A surface that mixes hydrophobic side chains with polar backbone groups and charged residues poses an awkward problem: a binder has to cover the greasy parts without stranding polar atoms away from water. The site here, on a dinitrogenase iron-molybdenum cofactor biosynthesis domain-containing protein from Chromatiaceae, is such a surface, made of loops and a short strand with helices alongside.

The target sequence is: MLHPNQFQVMEAWVAFQLNPVPIQTDLDGAFNAFALMDAASCFLLSSAFIATGQGEMMDAEARHVLEEAWSHKQAWPQKLIISVGHHASRLVAESSKLGIDVIEVPEDALQPLIQEARDSFAAHFAAGRLH

The starting design is a helical minibinder of 94 residues: SKELEELFKTMTEAPIIISFLLPKDLQKKIFKARWDDPVEMSEARKKGDVKEYKKVLREFIKAAIKMFKKYLKEHGTDKKEDRETLKELKELLN

A model of the two together, with the target as the first chain:
Amino acid sequence: MLHPNQFQVMEAWVAFQLNPVPIQTDLDGAFNAFALMDAASCFLLSSAFIATGQGEMMDAEARHVLEEAWSHKQAWPQKLIISVGHHASRLVAESSKLGIDVIEVPEDALQPLIQEARDSFAAHFAAGRLH
Amino acid sequence: SKELEELFKTMTEAPIIISFLLPKDLQKKIFKARWDDPVEMSEARKKGDVKEYKKVLREFIKAAIKMFKKYLKEHGTDKKEDRETLKELKELLN
């Protein structure tokens, strides 16, 4: 079980899907919301909406979310933590190019880090629409 | 403690609102100006310092509200969505 108190700020980022059920839109189909979060503070660093038909972030989208997260302090983390079942091969590849150590863990191990962000997102957006 | 867990829920909710409901350029300014706050909150949480955690969290949210109000005034907008977002941020202080 991973816990925020095990990390220093800027030590590790977590990549995860925020939404439990695809976000429906009127015109553009369904989307998933992906986030990069600082493991120690649980502060959300960057995010992206990805069409469900696309499956995962492409290279440009992966670079964008990594660079957006980097821009807050012009620093990369030592580690990127993802679940073993998360389909994020382009994000993994882009992170590895930057020298970031990609760590895969069971989904259950991530819950203490990400559960509150998922709950908060669901409270605001679970009806499939933004306010 | 229960109070610390409730404050953590508020802390988690604020970045969600900022990241998804505020203009991109404004959210970047808020995060950049306030990056010390996540560090201080992480350290306070590790110590179990509920008072410090609450203080820093409230200052972060107040700063975000102030910066958003200034942004809206400078851009001359009065959209329903922006009023709702501002209300949601203010409610986090309750």

The binder's first helix lies against target Leu44, Phe121 and His124, while its second reaches target Val9, Phe43 and His72. Each candidate is made from the best design so far, the baseline, and compared with it. Edited residues always belong to the binder, and the residues they touch to the target. All structures and effects on binding are computed estimates, with no experiment behind them.

The run begins with D36N, which neutralizes Asp36, a second-helix residue with no lasting target contact. Binding is predicted to stay about the same. Asn36 finds no partner either, so the charge here seems to matter little, and the starting design remains the baseline.

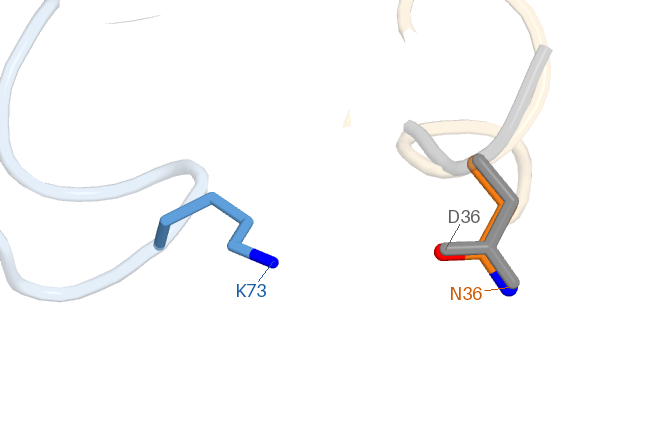
D36N is shown near target Lys73, with the old side chain in gray, the new one in orange and the target in blue. Dashes in these pictures mark polar contacts in a single prediction; only those that persist from model to model count as bonds in the text.

In F20Y/F31M/R45K, Phe20 starts in a largely hydrophobic pocket of target Leu18, Ser47, Phe49, Phe121 and Phe125, with Phe31 against Phe43 and His72, and Arg45 against Pro4. The candidate is predicted to weaken binding greatly. Tyr20 hydrogen-bonds to the backbone of target Phe34 and trades Phe125 for Ala33, Met31 keeps the old partners, and Lys45 only grazes Asn5. Burying a hydroxyl at 20 or losing a ring at 31 could each be costly, but the edits cannot be separated.

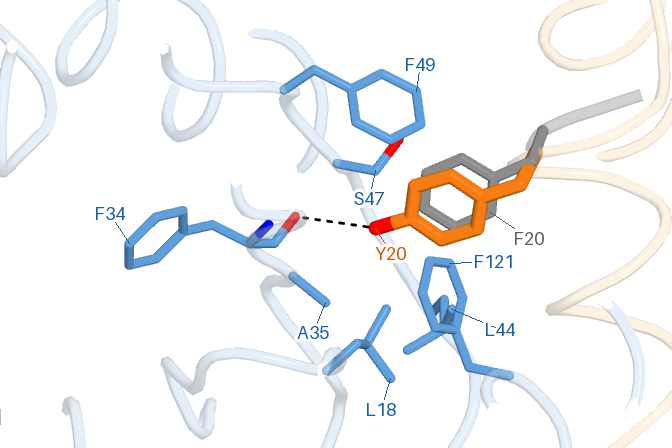
F20Y is shown among target Leu18, Phe34, Phe49 and Phe121.

T12V/S19Q/L21F alters the first helix, where Thr12 rests on target Glu116 and Ala117, Ser19 just reaches Leu44, and Leu21 has no regular partner. The predicted effect is positive, and all three edits enter the baseline. Val12 keeps the same neighbors, while Phe21 reaches target Leu130. Gln19 lies along Leu44 and Ser46, hydrogen-bonding to Ser47 and the backbone of Leu44 and Leu45. A longer side chain ending in an amide suits those polar groups, though the gain belongs to the trio.

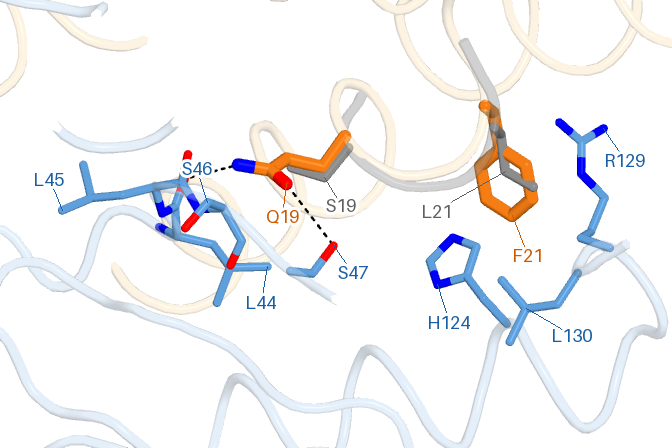
S19Q and L21F appear with target Leu44, Leu45, Ser47 and Leu130.

Ser42, which touches target Ser41, is enlarged by S42H. No real change in binding is predicted, and the edit is dropped. His42 bonds to the backbone of target Phe7 and Ala40, but binder Lys46 loses its own bond to Phe7, so one interaction may simply replace another.

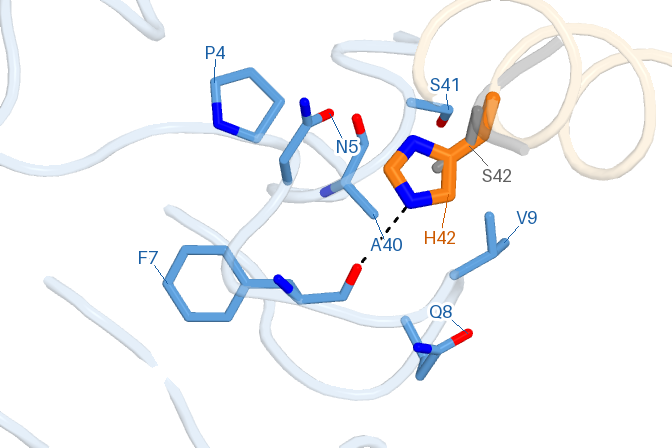
S42H sits beside target Phe7, Val9, Ala40 and Ser41.

I17Q puts an amide where Ile17 leans on target His124. The predicted effect is neutral, and isoleucine stays. Gln17 hydrogen-bonds to His124 and Arg129, which perhaps only repays the cost of taking these groups from water.

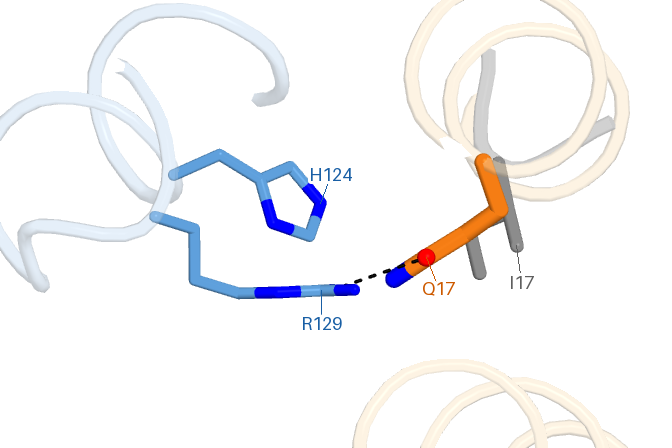
I17Q is drawn with target His124 and Arg129.

Within the second helix, P38I replaces a proline that contacts target Phe43. This is predicted to strengthen binding, and Ile38 is carried forward. It meets the same ring, while binder Ile16 picks up target Leu44 and Phe121 and some contacts elsewhere lapse. Isoleucine offers more hydrophobic surface and restores the backbone NH that proline lacks, so better packing and a more regular helix are both plausible reasons.

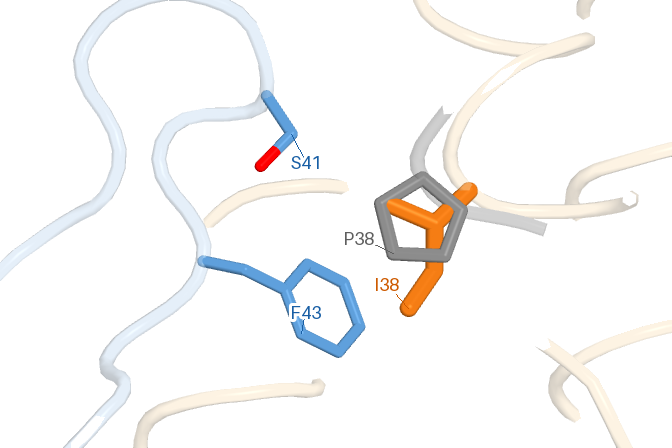
P38I is seen next to target Ser41 and Phe43.

I17E/F20L/V39G changes Ile17 on target His124, Phe20 in its pocket, and Val39 on target Val9. The predicted effect is strongly negative. Glu17 gains a salt bridge to Arg129, but Leu20 retains only Phe49 and Phe121, and Gly39 scarcely reaches Val9. An underfilled pocket is a likely contributor, and glycine may also loosen the second helix.

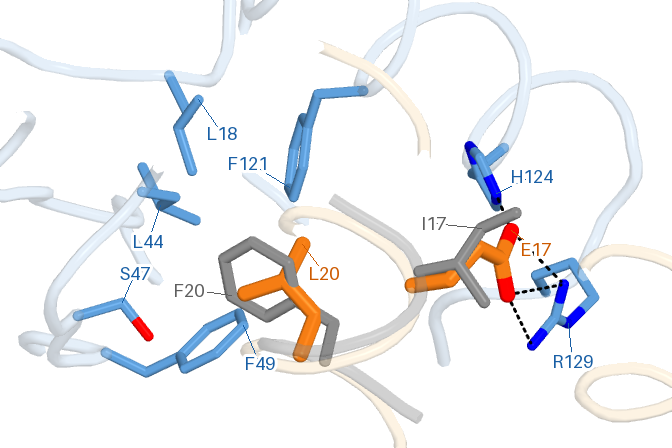
F20L and I17E are shown with target Phe49, Phe121, His124 and Arg129.

Next comes Q19L/K28Y/S42Q. In the baseline, Gln19 hydrogen-bonds to target Ser47, Lys28 brushes Ser71 and His72, and Ser42 brushes Val9, Ala40 and Ser41. Binding is predicted to weaken sharply. Tyr28 settles against its neighbors and Gln42 bonds to the backbone of Pro4 and Phe7, but Leu19 leaves the strand for Phe43. Binder Phe8 and Val12 also lose contacts, which suggests a less well seated first helix.

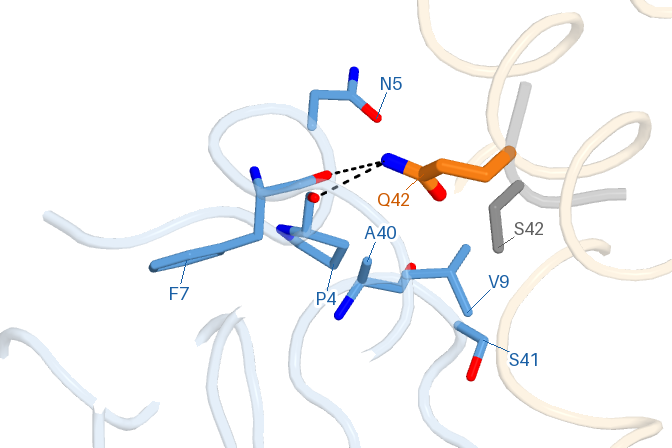
S42Q appears among target Pro4, Phe7, Val9 and Ala40.

F31Y adds a hydroxyl to the ring lying against target Phe43 and His72. The edit is predicted to strengthen binding and joins the baseline. Tyr31 preserves that packing and hydrogen-bonds to the backbone of target Leu44. The likely advantage is that a rigid ring, already in place, delivers a polar partner to the backbone without giving up its hydrophobic contact.

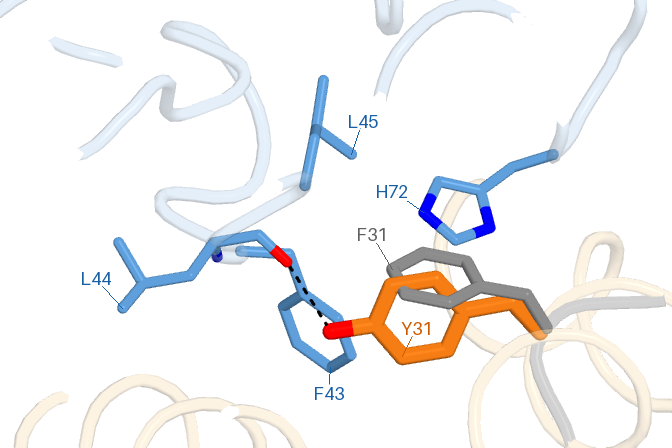
F31Y is drawn with target Phe43, Leu44, Leu45 and His72.

Gln27 also rests on target His72, and Q27M makes it nonpolar. Predicted binding hardly moves, so the baseline stands. Met27 only skims Leu45, Glu68 and His72, apparently burying too little surface to help.

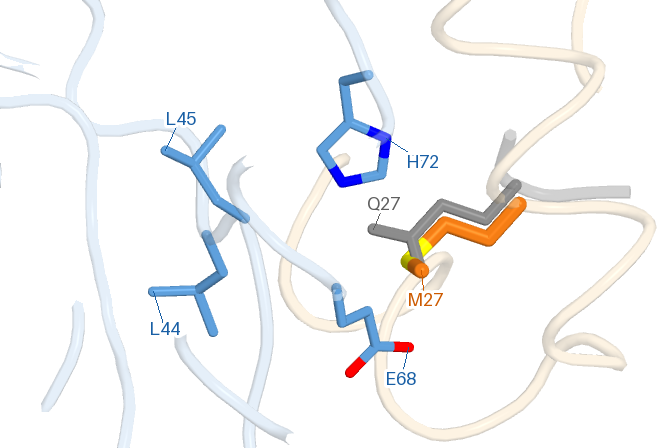
Q27M is shown near target Leu45, Glu68 and His72.

E13L/Q19L/E88I replaces three polar residues: Glu13, hydrogen-bonded to target His124; Gln19, bonded to Ser47 and the Ser46 backbone; and Glu88, paired with Arg129. The predicted effect is negative. Leu13 and Leu19 still touch the target but their side chains cannot hydrogen-bond, and Ile88 has no steady partner. Both candidates containing Q19L lose ground, which points toward the amide at the strand, although neither isolates it.

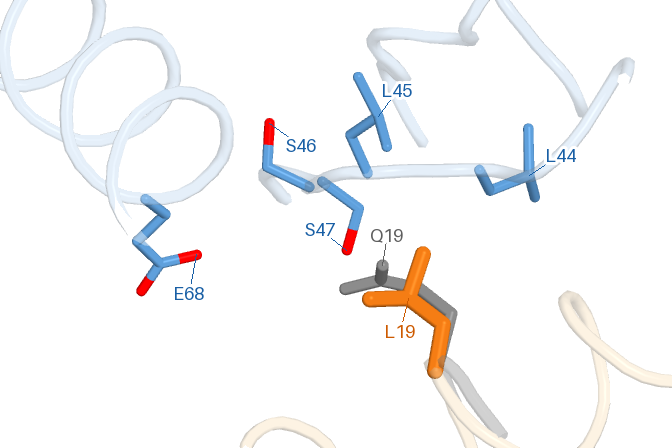
Q19L is seen with target Leu44, Leu45, Ser46 and Ser47.

E13D shortens the acid that bonds to target His124. This leaves predicted binding essentially unchanged and is not kept. Asp13 bonds to Ser120 instead, seemingly an even exchange along the same target helix.

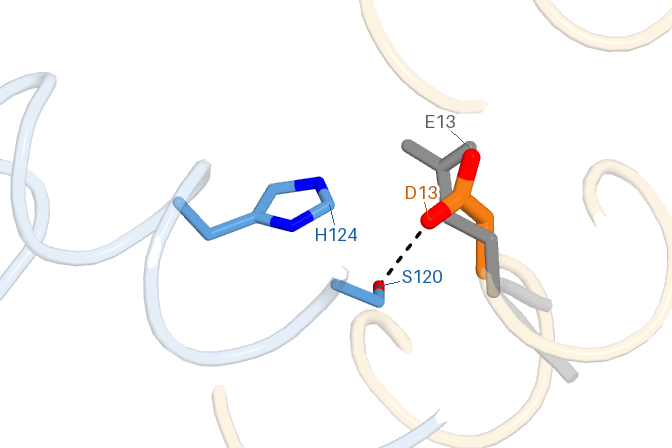
E13D appears beside target Ser120 and His124.

Lys24 both lies against target Glu68 and forms a salt bridge with it, and K24M removes its charge. The predicted effect is negligible, leaving lysine in the baseline. Met24 keeps the packing alone, so the ion pair probably contributes little, as is common where water competes for the charges.

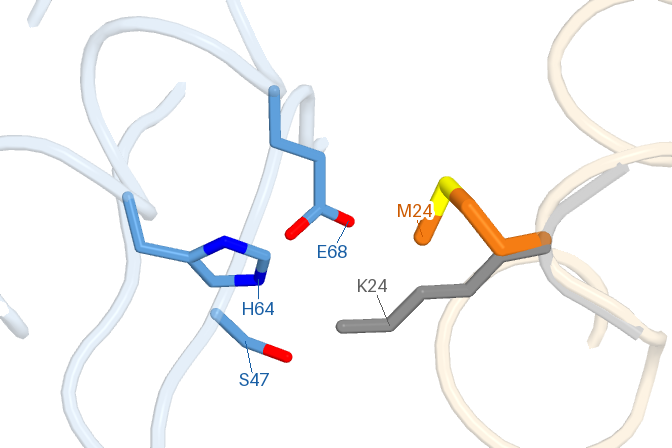
K24M is drawn with target Ser47, His64 and Glu68.

On the fourth helix, E84L removes an acid that is salt-bridged to target Arg129. Binding is predicted to be much as before, and the edit is set aside. Leu84 still lies against the arginine, while binder Glu81 loses its backbone bond to it. These polar contacts with a loop near the chain's end may be worth little individually.

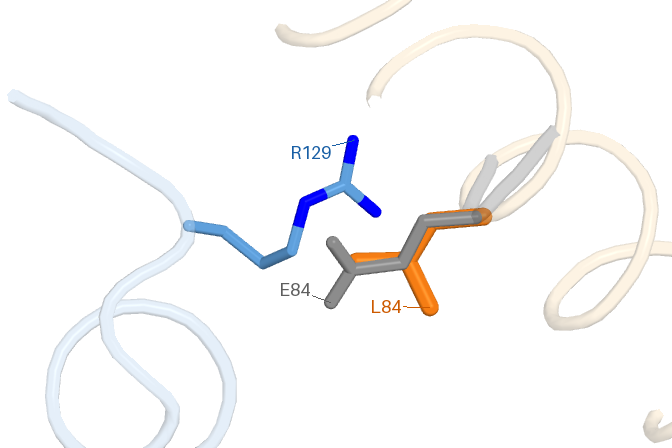
E84L is shown with target Arg129.

F21Q exchanges the ring touching target His124, Arg129 and Leu130 for an amide. Neither a gain nor a loss is predicted, and Phe21 stays. Gln21 hydrogen-bonds to His124 and remains against Arg129. The ring thus looks replaceable, an indirect hint that the earlier three-edit gain owed more to position 19 or 12.

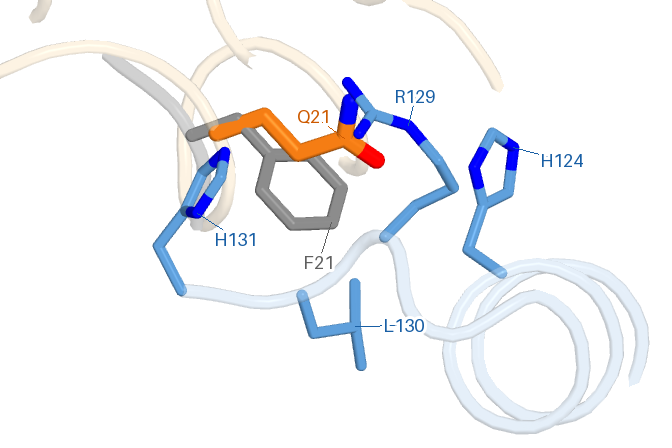
F21Q sits among target His124, Arg129 and Leu130.

I16V/Y31K/E88I involves Ile16, on target Leu44 and Ala117; Tyr31, on Phe43, His72 and the Leu44 backbone; and Glu88, paired with Arg129. A large negative effect is predicted. Val16 leaves Leu44 for Ser120 and Phe121, and Ile88 meets His124. Lys31 keeps the backbone hydrogen bond but loses Phe43. Putting a charge in place of a ring beside that hydrophobic patch is a plausible cause, though the smaller residue at 16 may share the blame.

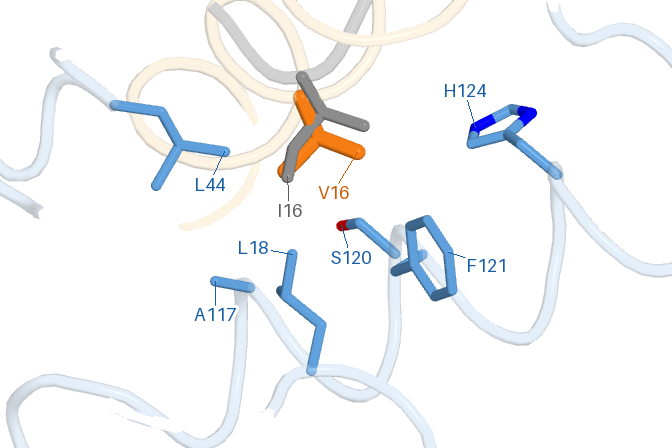
I16V is shown with target Leu44, Ala117, Ser120 and Phe121.

E88V, on its own, takes away the acid at 88 that pairs with target Arg129. Predicted binding is about level with the baseline, which is retained. Val88 makes only glancing contact with His124. Losing this salt bridge is therefore unlikely to explain the setbacks of the two candidates containing E88I.

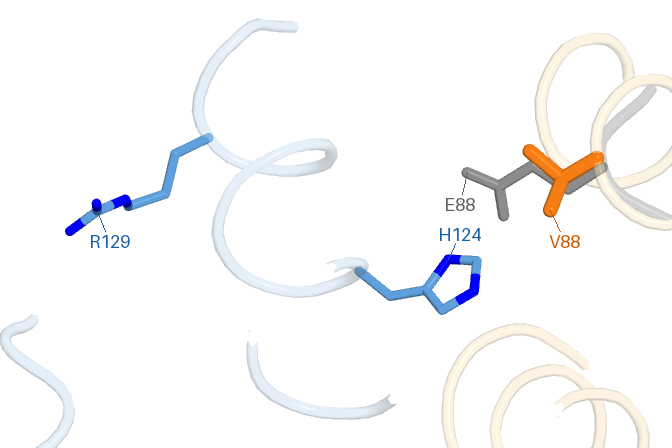
E88V appears near target His124 and Arg129.

In F8Y/F60V/E81Q, Phe8 starts against target Pro4 and Cys42, Phe60 against Phe43, and Glu81 with its backbone bonded to Arg129. Together the edits have a neutral predicted effect, and none is kept. Tyr8 trades Cys42 for Glu116, Val60 still reaches Phe43, and Gln81 keeps the backbone bond, which needs no particular side chain. The positions seem tolerant, unless opposing effects cancel.

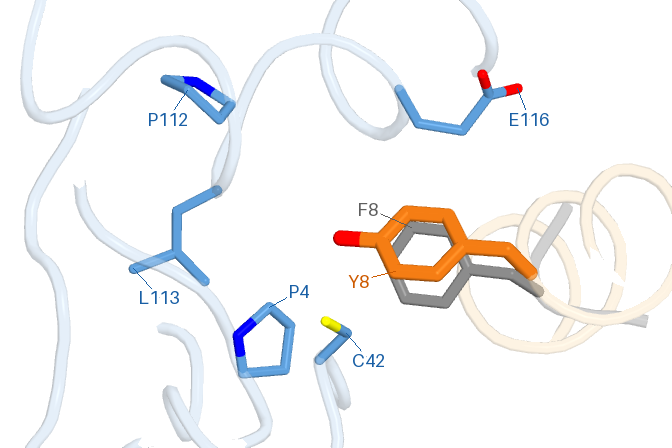
F8Y is drawn with target Pro4, Cys42 and Glu116.

F60I changes only the third-helix ring that touches target Phe43. It is predicted to make no appreciable difference, and the baseline holds. Ile60 maintains the contact, suggesting that an aliphatic side chain serves about as well here as an aromatic one.

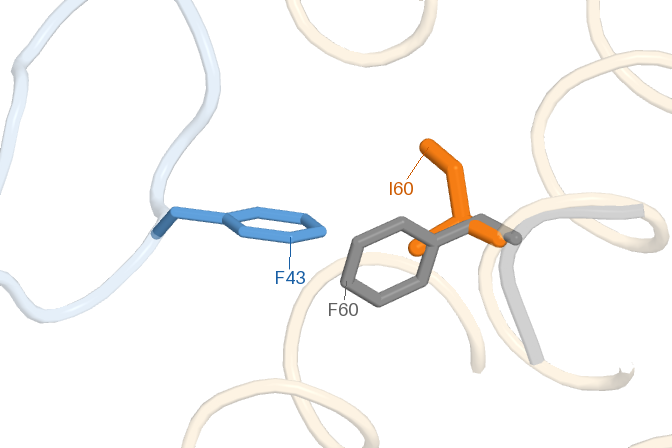
F60I is seen beside target Phe43.

The best design overall carries T12V/S19Q/L21F/F31Y/P38I, which together are predicted to strengthen binding greatly over the start. Its sequence is: SKELEELFKTMVEAPIIIQFFLPKDLQKKIYKARWDDIVEMSEARKKGDVKEYKKVLREFIKAAIKMFKKYLKEHGTDKKEDRETLKELKELLN

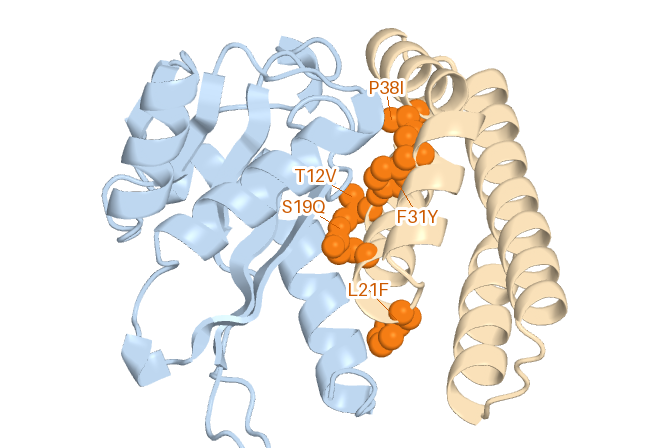
The final complex is shown with the target in pale blue, the binder in pale orange and the side chains that differ from the start as orange spheres.

For this target, the predictions favor a well-filled hydrophobic interface with polar groups placed against the stretch from target Leu44 to Ser47. At binder position 31 they prefer tyrosine, whose ring covers target Phe43 while its hydroxyl meets the backbone, and at 38 they prefer isoleucine to proline. Those two preferences rest on single edits. Combined edits point, less certainly, to a long neutral amide at 19 for the strand, phenylalanine at 20 for the pocket around target Phe49 and Phe121, and perhaps a full-sized isoleucine at 16.

The surrounding positions are more forgiving. Binder residues 13, 17, 21, 27, 36, 42 and 60 each accept a substitution with little predicted change, and the salt bridges from 24, 84 and 88 can be given up one at a time. Extra hydrogen bonds from 17 or 42 bring no predicted gain. The changes to avoid, though each is seen only alongside other edits, are leucine at 19, a smaller or hydroxyl-bearing side chain at 20, a nonaromatic residue at 31, and glycine at 39.